# Substitutions in a minibinder against an Immunity protein 35 domain-containing protein

The target is an Immunity protein 35 domain-containing protein from Pseudonocardiaceae.

Target sequence: MLDELRTVLLDAAEDDWVYFAELESMILEITGSSDDLLRRAGEAAVQFVRDGTIIPGTLTETHGFTPWPTTPDESADRIHHEVTTMIRHGQDPLPGQICWFDIPDQTPE

Starting binder sequence: PLRIKGLDLSLYSEISVKPLKGKYTVLKIRARSKKTGRWYLFLAVRPDDDDDDDDDDDDWQYFQVPSKRNQ

Predicted structure:
Amino acid sequence: MLDELRTVLLDAAEDDWVYFAELESMILEITGSSDDLLRRAGEAAVQFVRDGTIIPGTLTETHGFTPWPTTPDESADRIHHEVTTMIRHGQDPLPGQICWFDIPDQTPE
Amino acid sequence: PLRIKGLDLSLYSEISVKPLKGKYTVLKIRARSKKTGRWYLFLAVRPDDDDDDDDDDDDWQYFQVPSKRNQ
């Protein structure tokens, strides 16, 4: 599942920045199961941020994508805590809540 | 045919719509302005309610986010 999710995520990120809750939709599409979507999305996001697949940040009209000023491990911990809090309160993120993701710049020219 | 209140899609070309299933129904709408040629991305979120008019597209709430294609 994670290898397939990584492929779908990177493909989507070439076209547009990806919002956190978009991972829930991708996981549902890949697995056909809606069980624990928020927890599963959070675990995948944590792994991908820690391993450098994606960069979490904010997205605004004025500044575009702005990476969080934290290290990958700190950012992953933040995502984990925010997801855990939402699960505890019976919440689910709307588009733009928690964070947006970008892929690292692969073309330095 | 997609109708979203406050979003006049006749002003756009090269429109693509991707439904995103989940707790909320979200439509990712990528569209190119006929006037300027710039790309726009809209996220339309349908309020979860039980009214009997599921074909009424003016129930969508949308917001615009920057399009990566303009970079």
């Amino acid at each position: 599942m994670l290898d397939e999710l990584r492929t779908v995520l990177l493909d989507a990120a070439e076209d547009d920045w990806v919002y956190f809750a978009e991972l829930e939709s991708m996981i549902l599409e890949i697995t056909g199961s809606s069980d624990d979507l928020l927890r599963r999305a959070g675990e995948a996001a944590v792994q991908f941020v820690r391993d450098g697949t994606i960069i979490p940040g904010t997205l605004t009209e004025t500044h575009g994508f702005t990476p969080w000023p934290t290290t990958p491990d700190e950012s992953a911990d933040r995502i984990h805590h925010e997801v855990t809090t939402m699960i505890r309160h019976g919440q689910d993120p709307l588009p733009g809540q928690i964070c947006w993701f970008d892929i690292p710049d692969q073309t330095p020219e | 045919p997609l109708r979203i209140k406050g979003l006049d899609l006749s002003l756009y070309s090269e429109i693509s719509v991707k439904p995103l299933k989940g707790k909320y129904t979200v439509l990712k709408i990528r569209a190119r302005s006929k006037k300027t040629g710039r790309w726009y991305l809209f996220l339309a979120v349908r309020p979860d309610d039980d009214d009997d008019d599921d074909d009424d597209d003016d129930d969508w709430q949308y917001f615009q986010v920057p399009s990566k294609r303009n970079q």

Every structure and outcome described here is computed, and none comes from a measurement.

## Lys68→Asn

The first mutant carries Lys68→Asn in a binder loop, and its predicted affinity is about that of the starting design, which remains the reference, the best design so far. Lys68 forms a salt bridge with target Asp102, hydrogen-bonds to the backbone of target Ala13 and lies against target Asp15, Asp16 and Trp17. Of these partners, the shorter asparagine keeps Asp16 and Trp17, and its backbone hydrogen-bonds to Asp16. That bond, with new ones elsewhere, may offset the lost charge pair.

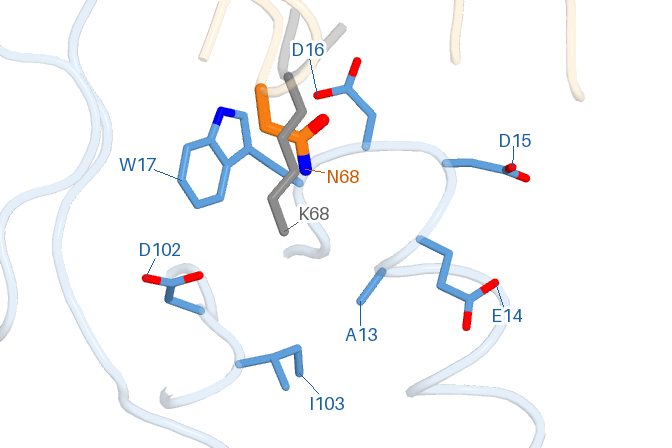
Binder Lys68→Asn, with the old side chain gray, the new one orange and target residues blue, including Ala13, Asp16, Trp17 and Asp102. Only one of the repeated predictions is pictured each time, with dashes for its possible hydrogen bonds; the text follows the consensus of the predictions, so the two can differ.

## Lys23→Ser

Lys23→Ser, in another binder loop, is expected neither to help nor to hurt, and is not kept. Lysine rests against target Asp92; serine preserves that contact and adds hydrogen bonds to target Glu24 and Asp92. Such bonds compete with water, which may explain why they bring no net gain.

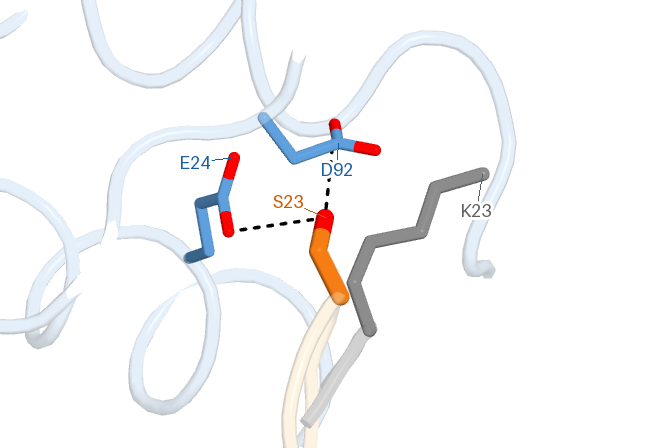
Binder Lys23→Ser beside target Glu24 and Asp92.

## Arg69→Val

With the binder loop substitution Arg69→Val, predicted affinity stays about level and the reference stands. Arginine only grazes target Asp15 in this model, and valine is similarly peripheral to target Asp15 and Asp16. Contacts appear elsewhere, including a hydrogen bond from binder Ser67 to target Asp16, without a clear benefit.

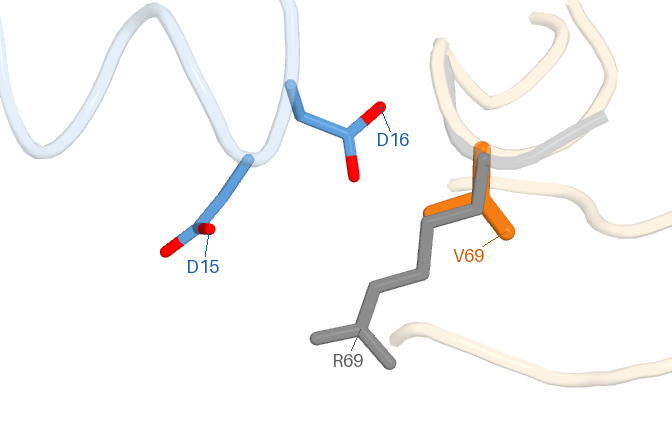
Binder Arg69→Val near target Asp15 and Asp16.

## Gln71→Met

The mutant with Gln71→Met, at the binder's C terminus, is roughly equal to the reference by the score and is set aside. Glutamine leans on target Trp17, whereas methionine finds no lasting partner. This terminal contact therefore seems to contribute little.

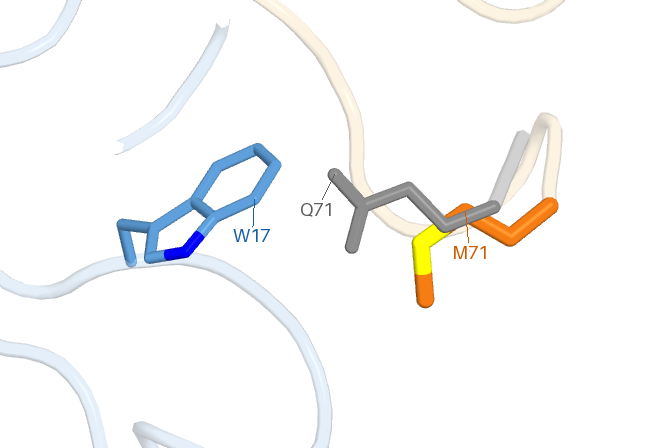
Binder Gln71→Met with target Trp17.

## Arg30→Gln

Arg30→Gln, in the binder's second strand, is expected to enhance affinity, and this mutant becomes the reference. Arginine forms a salt bridge with target Asp16. Glutamine instead fits against Asp16 and hydrogen-bonds both to it and to the backbone of target Asp15. Nearby, binder Lys28 gains a hydrogen bond to the backbone of target Trp17, although binder Val65 loses touch with target Trp100.

An acidic patch does not always favor a positive partner. A compact amide can both donate and accept hydrogen bonds, and here it appears to match the local geometry better.

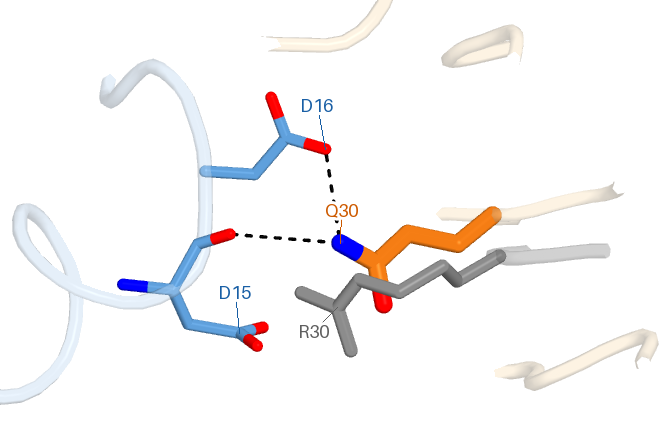
Binder Arg30→Gln beside target Asp15 and Asp16.

## Leu41→Lys

Predicted affinity falls with Leu41→Lys in the binder's third strand, so leucine stays. Leucine lies against target Asp16 and Trp17; lysine forms a salt bridge with Asp16 and a hydrogen bond to the Trp17 backbone. Meanwhile, binder Lys28 and Gln30 lose their bonds to the target backbone. The new charge probably competes for a site that its neighbors already serve.

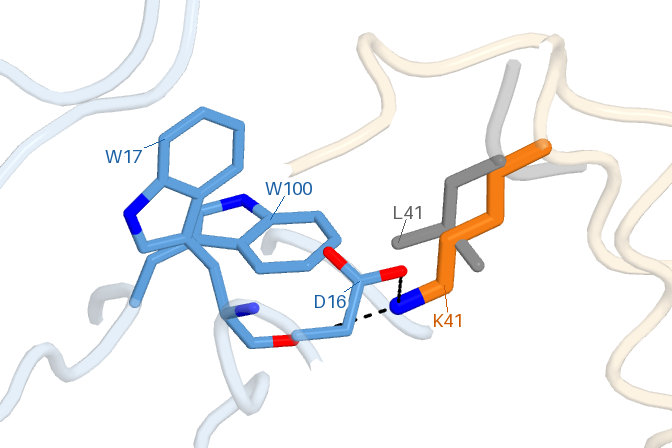
Binder Leu41→Lys among target Asp16, Trp17 and Trp100.

## Arg69→Glu

Reversing a binder loop charge with Arg69→Glu is expected to hurt, and the substitution is dropped. In the current reference, Arg69 forms a salt bridge with target Asp15. Glutamate loses it and merely brushes target Asp16. Since neutral valine is tolerated here in the starting design, repulsion from these aspartates is a plausible cause, although the salt bridge may also matter now.

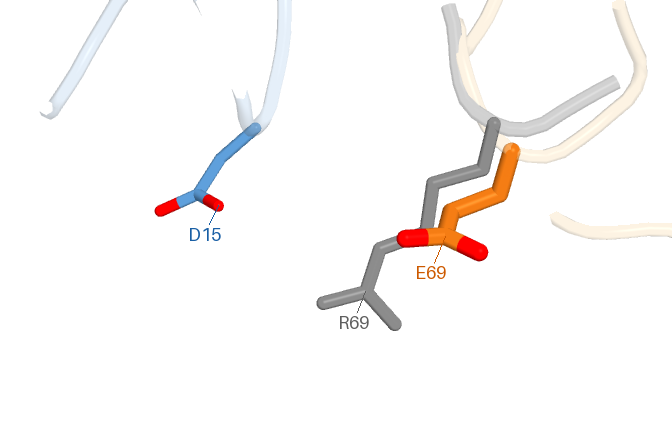
Binder Arg69→Glu with target Asp15.

## Leu43→Met

The Leu43→Met mutant, altered in the binder's third strand, is predicted to bind more weakly and is not retained. Leucine nestles among target Tyr19, Pro95 and Trp100. Methionine keeps Tyr19 and Pro95 but loses Trp100, and neighboring binder Leu41 slips away from target Asp16 and Trp17. Both side chains are nonpolar, so the difference probably lies in shape, with branched leucine filling this site better than a flexible, unbranched chain.

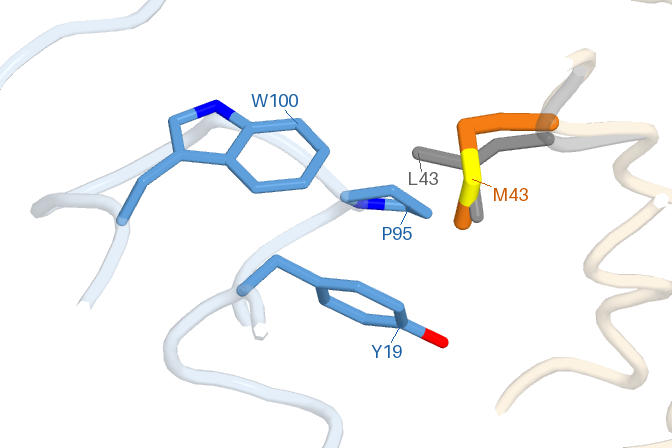
Binder Leu43→Met among target Tyr19, Pro95 and Trp100.

## Lys68→Met

Lys68→Met, in the binder's C-terminal loop, is expected to reduce affinity greatly, and the reference is unchanged. Lysine pairs with target Asp102, hydrogen-bonds to target Ala13 and Asp16, and lies along target Trp17. The mutant cannot be placed reliably on the target, so its contacts offer no explanation. Given that asparagine is tolerated in the starting design, this position may need a polar end group more than a positive charge as such.

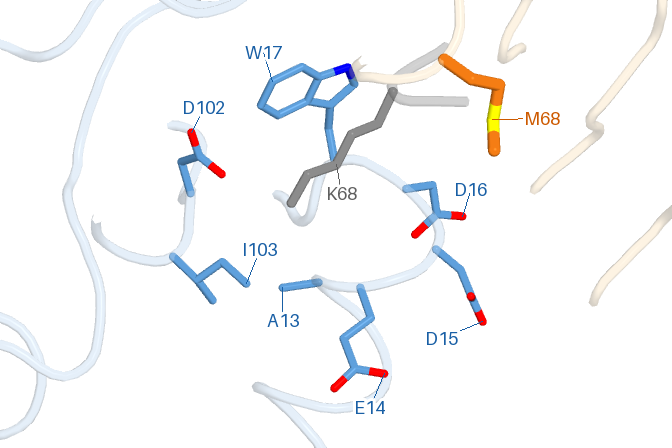
Binder Lys68→Met with target residues including Ala13, Asp16, Trp17 and Asp102.

## Val65→Tyr

Predicted affinity rises with Val65→Tyr in the binder's fourth strand, and Tyr65 joins Gln30 in the new reference. Valine reaches only target Leu59, whereas tyrosine spans target Leu59, Thr60 and Trp100. The aromatic ring presumably buries nonpolar surface that valine leaves uncovered, enough to outweigh the contacts lost between binder Tyr24 and target Asp92.

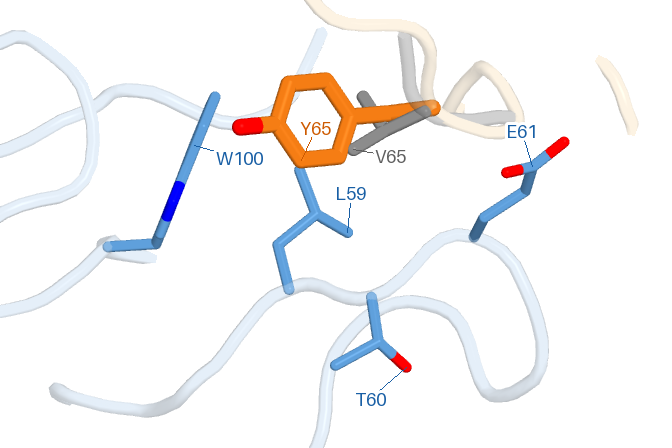
Binder Val65→Tyr beside target Leu59, Thr60, Glu61 and Trp100.

## Ser67→Leu

By the score, the binder loop mutant Ser67→Leu is inferior to the reference, which keeps its serine. Serine hydrogen-bonds to target Asp16. Leucine still touches that residue, but its side chain offers a carboxylate no polar partner. Binder Lys28 also loses its bond to the backbone of target Trp17, suggesting that the bulkier residue disturbs the surrounding network.

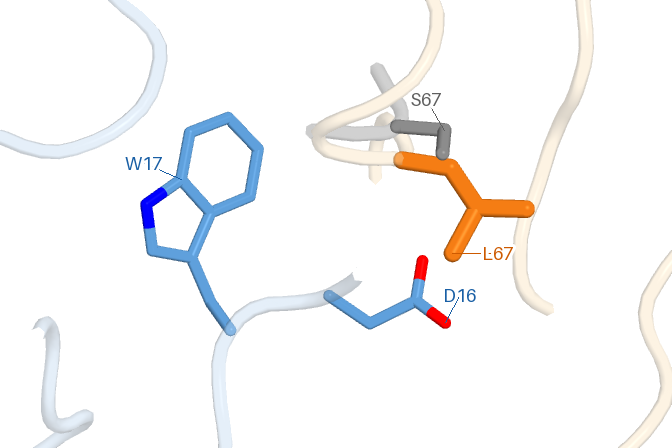
Binder Ser67→Leu near target Asp16 and Trp17.

## Glu14→Asp

Shortening a binder loop residue by Glu14→Asp leaves predicted affinity essentially unchanged, and the substitution is not carried forward. Neither side chain engages the target consistently. A neutral result is unsurprising when charge is conserved outside the interface.

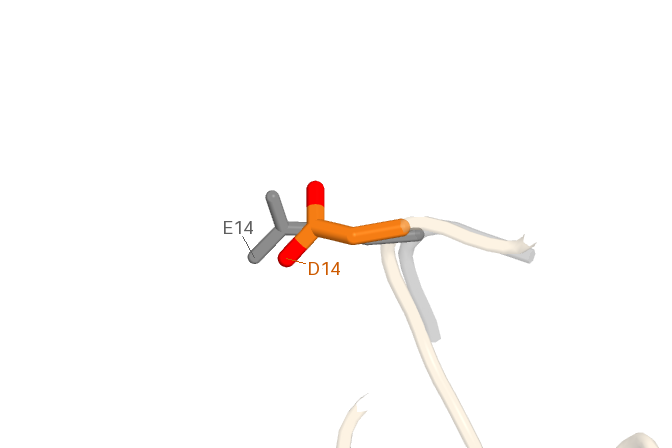
Binder Glu14→Asp, with no target residue close enough to be drawn.

## Val26→Gly

With Val26→Gly in its second strand, the binder is predicted to bind far more weakly, so valine is retained. Valine makes only glancing contact with target Tyr19 and Pro95 in this reference, and glycine has no persistent partner. That small loss hardly explains so large an effect. Valine favors β-strands while glycine makes the backbone flexible, so the substitution may loosen the sheet that presents the other interface residues.

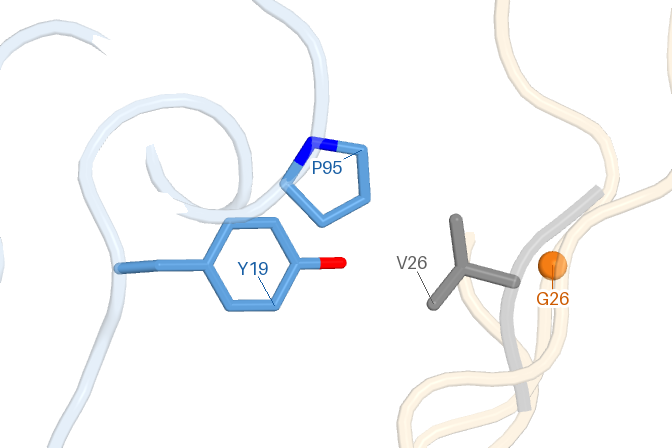
Binder Val26→Gly near target Tyr19 and Pro95.

## Leu41→Arg and Ser67→Phe

Combining Leu41→Arg in the binder's third strand with Ser67→Phe in its C-terminal loop makes predicted affinity fall sharply, and neither is kept. Leucine touches target Asp16 and Trp100; arginine gives up Trp100 while gaining a salt bridge to Asp16 and a bond to the backbone of target Asp15. Phenylalanine loses serine's hydrogen bond to Asp16 and settles on nothing in its place.

Binder Gln30 also loses hydrogen bonds to target Asp15 and Asp16. Disruption of this polar network is a likely cause, but the shares of the two substitutions cannot be separated.

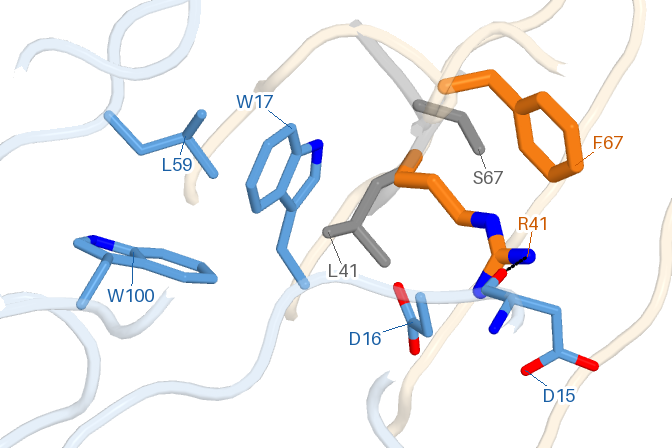
Binder Leu41→Arg and Ser67→Phe with target Asp15, Asp16, Trp17, Leu59 and Trp100.

## Gly22→Val

Gly22→Val, in the loop between the binder's first two strands, is expected to reduce affinity and is discarded. Glycine sits at the fringe of target Leu28. Valine presses against Glu24 and Ser25 of the target helix, but the backbone hydrogen bond from binder Lys21 to Ser25 disappears. Glycine's small size or conformational freedom may be what lets the loop make that bond.

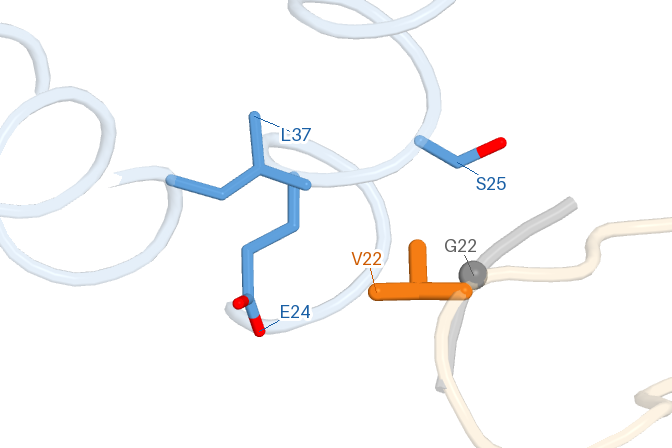
Binder Gly22→Val beside target Glu24, Ser25 and Leu37.

## Pro19→Lys and Lys23→Pro

The mutant pairing Pro19→Lys in the binder's first strand with Lys23→Pro in the following loop is predicted to bind more tightly, and it becomes the reference. Position 19 has no regular target partner before or after. Pro23 keeps lysine's contact with target Asp92 and adds target Glu24. Binder Tyr24 regains its hydrogen bond to the Asp92 backbone, and binder Val26 closes onto target Pro95.

Removing a proline may regularize the strand, while adding one may stiffen the loop in a useful shape. Neither substitution is examined alone, so the credit belongs to the pair.

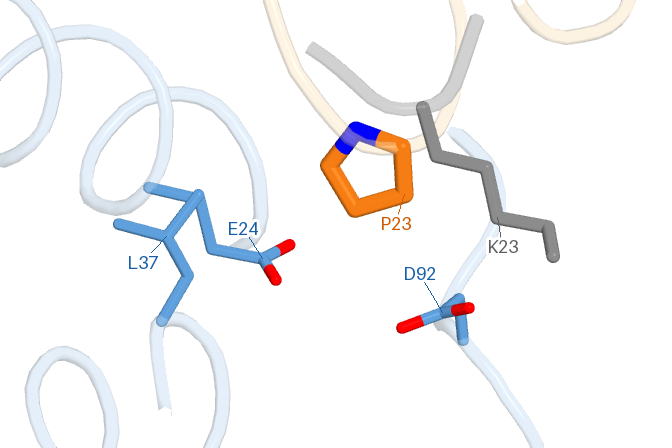
Binder Lys23→Pro with target Glu24, Leu37 and Asp92.

## Gln30→Tyr and Tyr65→Trp

Together, Gln30→Tyr and Tyr65→Trp, in the binder's second and fourth strands, are expected to hurt, and the reference stands. Tyr30 still touches and hydrogen-bonds to target Asp16 but lacks glutamine's bonds to target Asp15. Trp65 keeps target Leu59 and Trp100 and adds target Gly96, while binder Leu41 loses Trp100 and binder Lys28 loses its bond to target Trp17. The larger rings may displace their neighbors, though either substitution could be responsible.

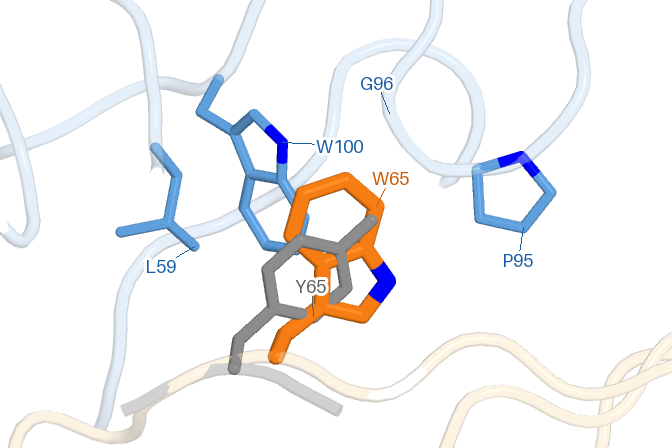
Binder Tyr65→Trp among target Leu59, Pro95, Gly96 and Trp100.

## The design with Pro19→Lys, Lys23→Pro, Arg30→Gln and Val65→Tyr

The best design overall carries these four substitutions. It is far superior to the starting design by the score, and its interface is predicted with confidence.

Final binder sequence: PLRIKGLDLSLYSEISVKKLKGPYTVLKIQARSKKTGRWYLFLAVRPDDDDDDDDDDDDWQYFQYPSKRNQ

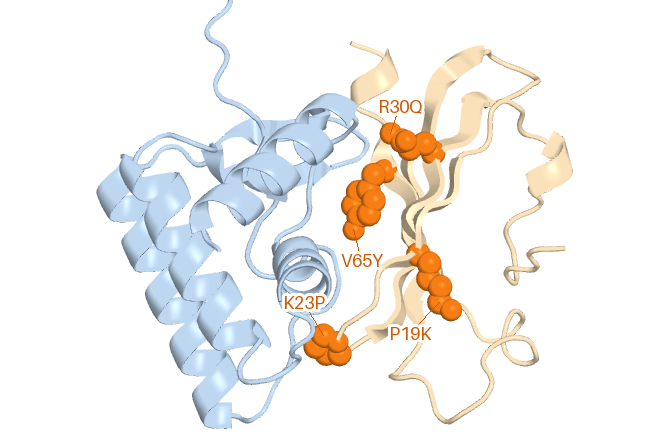
The whole final complex, with the target pale blue, the binder pale orange and the side chains that differ from the start as orange spheres.

## What the predictions favor against this target

On the target's nonpolar surface of Tyr19, Leu59, Pro95 and Trp100, the predictions favor branched aliphatic side chains, as in binder Val26, Leu41 and Leu43, together with tyrosine at binder position 65. Around target Asp15 and Asp16, they favor compact hydrogen-bonding residues, binder Gln30 and Ser67. Binder position 68 appears to need a polar tip, and lysine there reaches target Asp102. Binder Lys28, which is never varied, pairs with target Glu22. Near target Ser25 and Asp92, the preferred binder loop keeps Gly22 and has Pro23, accompanied by Lys19 in the preceding strand.

The predictions disfavor a positive charge at binder position 41, a negative charge at 69, methionine at 43 or 68, glycine at 26 and a bulky nonpolar residue at 22 or 67. They also caution against adding contacts at the expense of the hydrogen bonds that binder Lys28 and Gln30 make to the target backbone.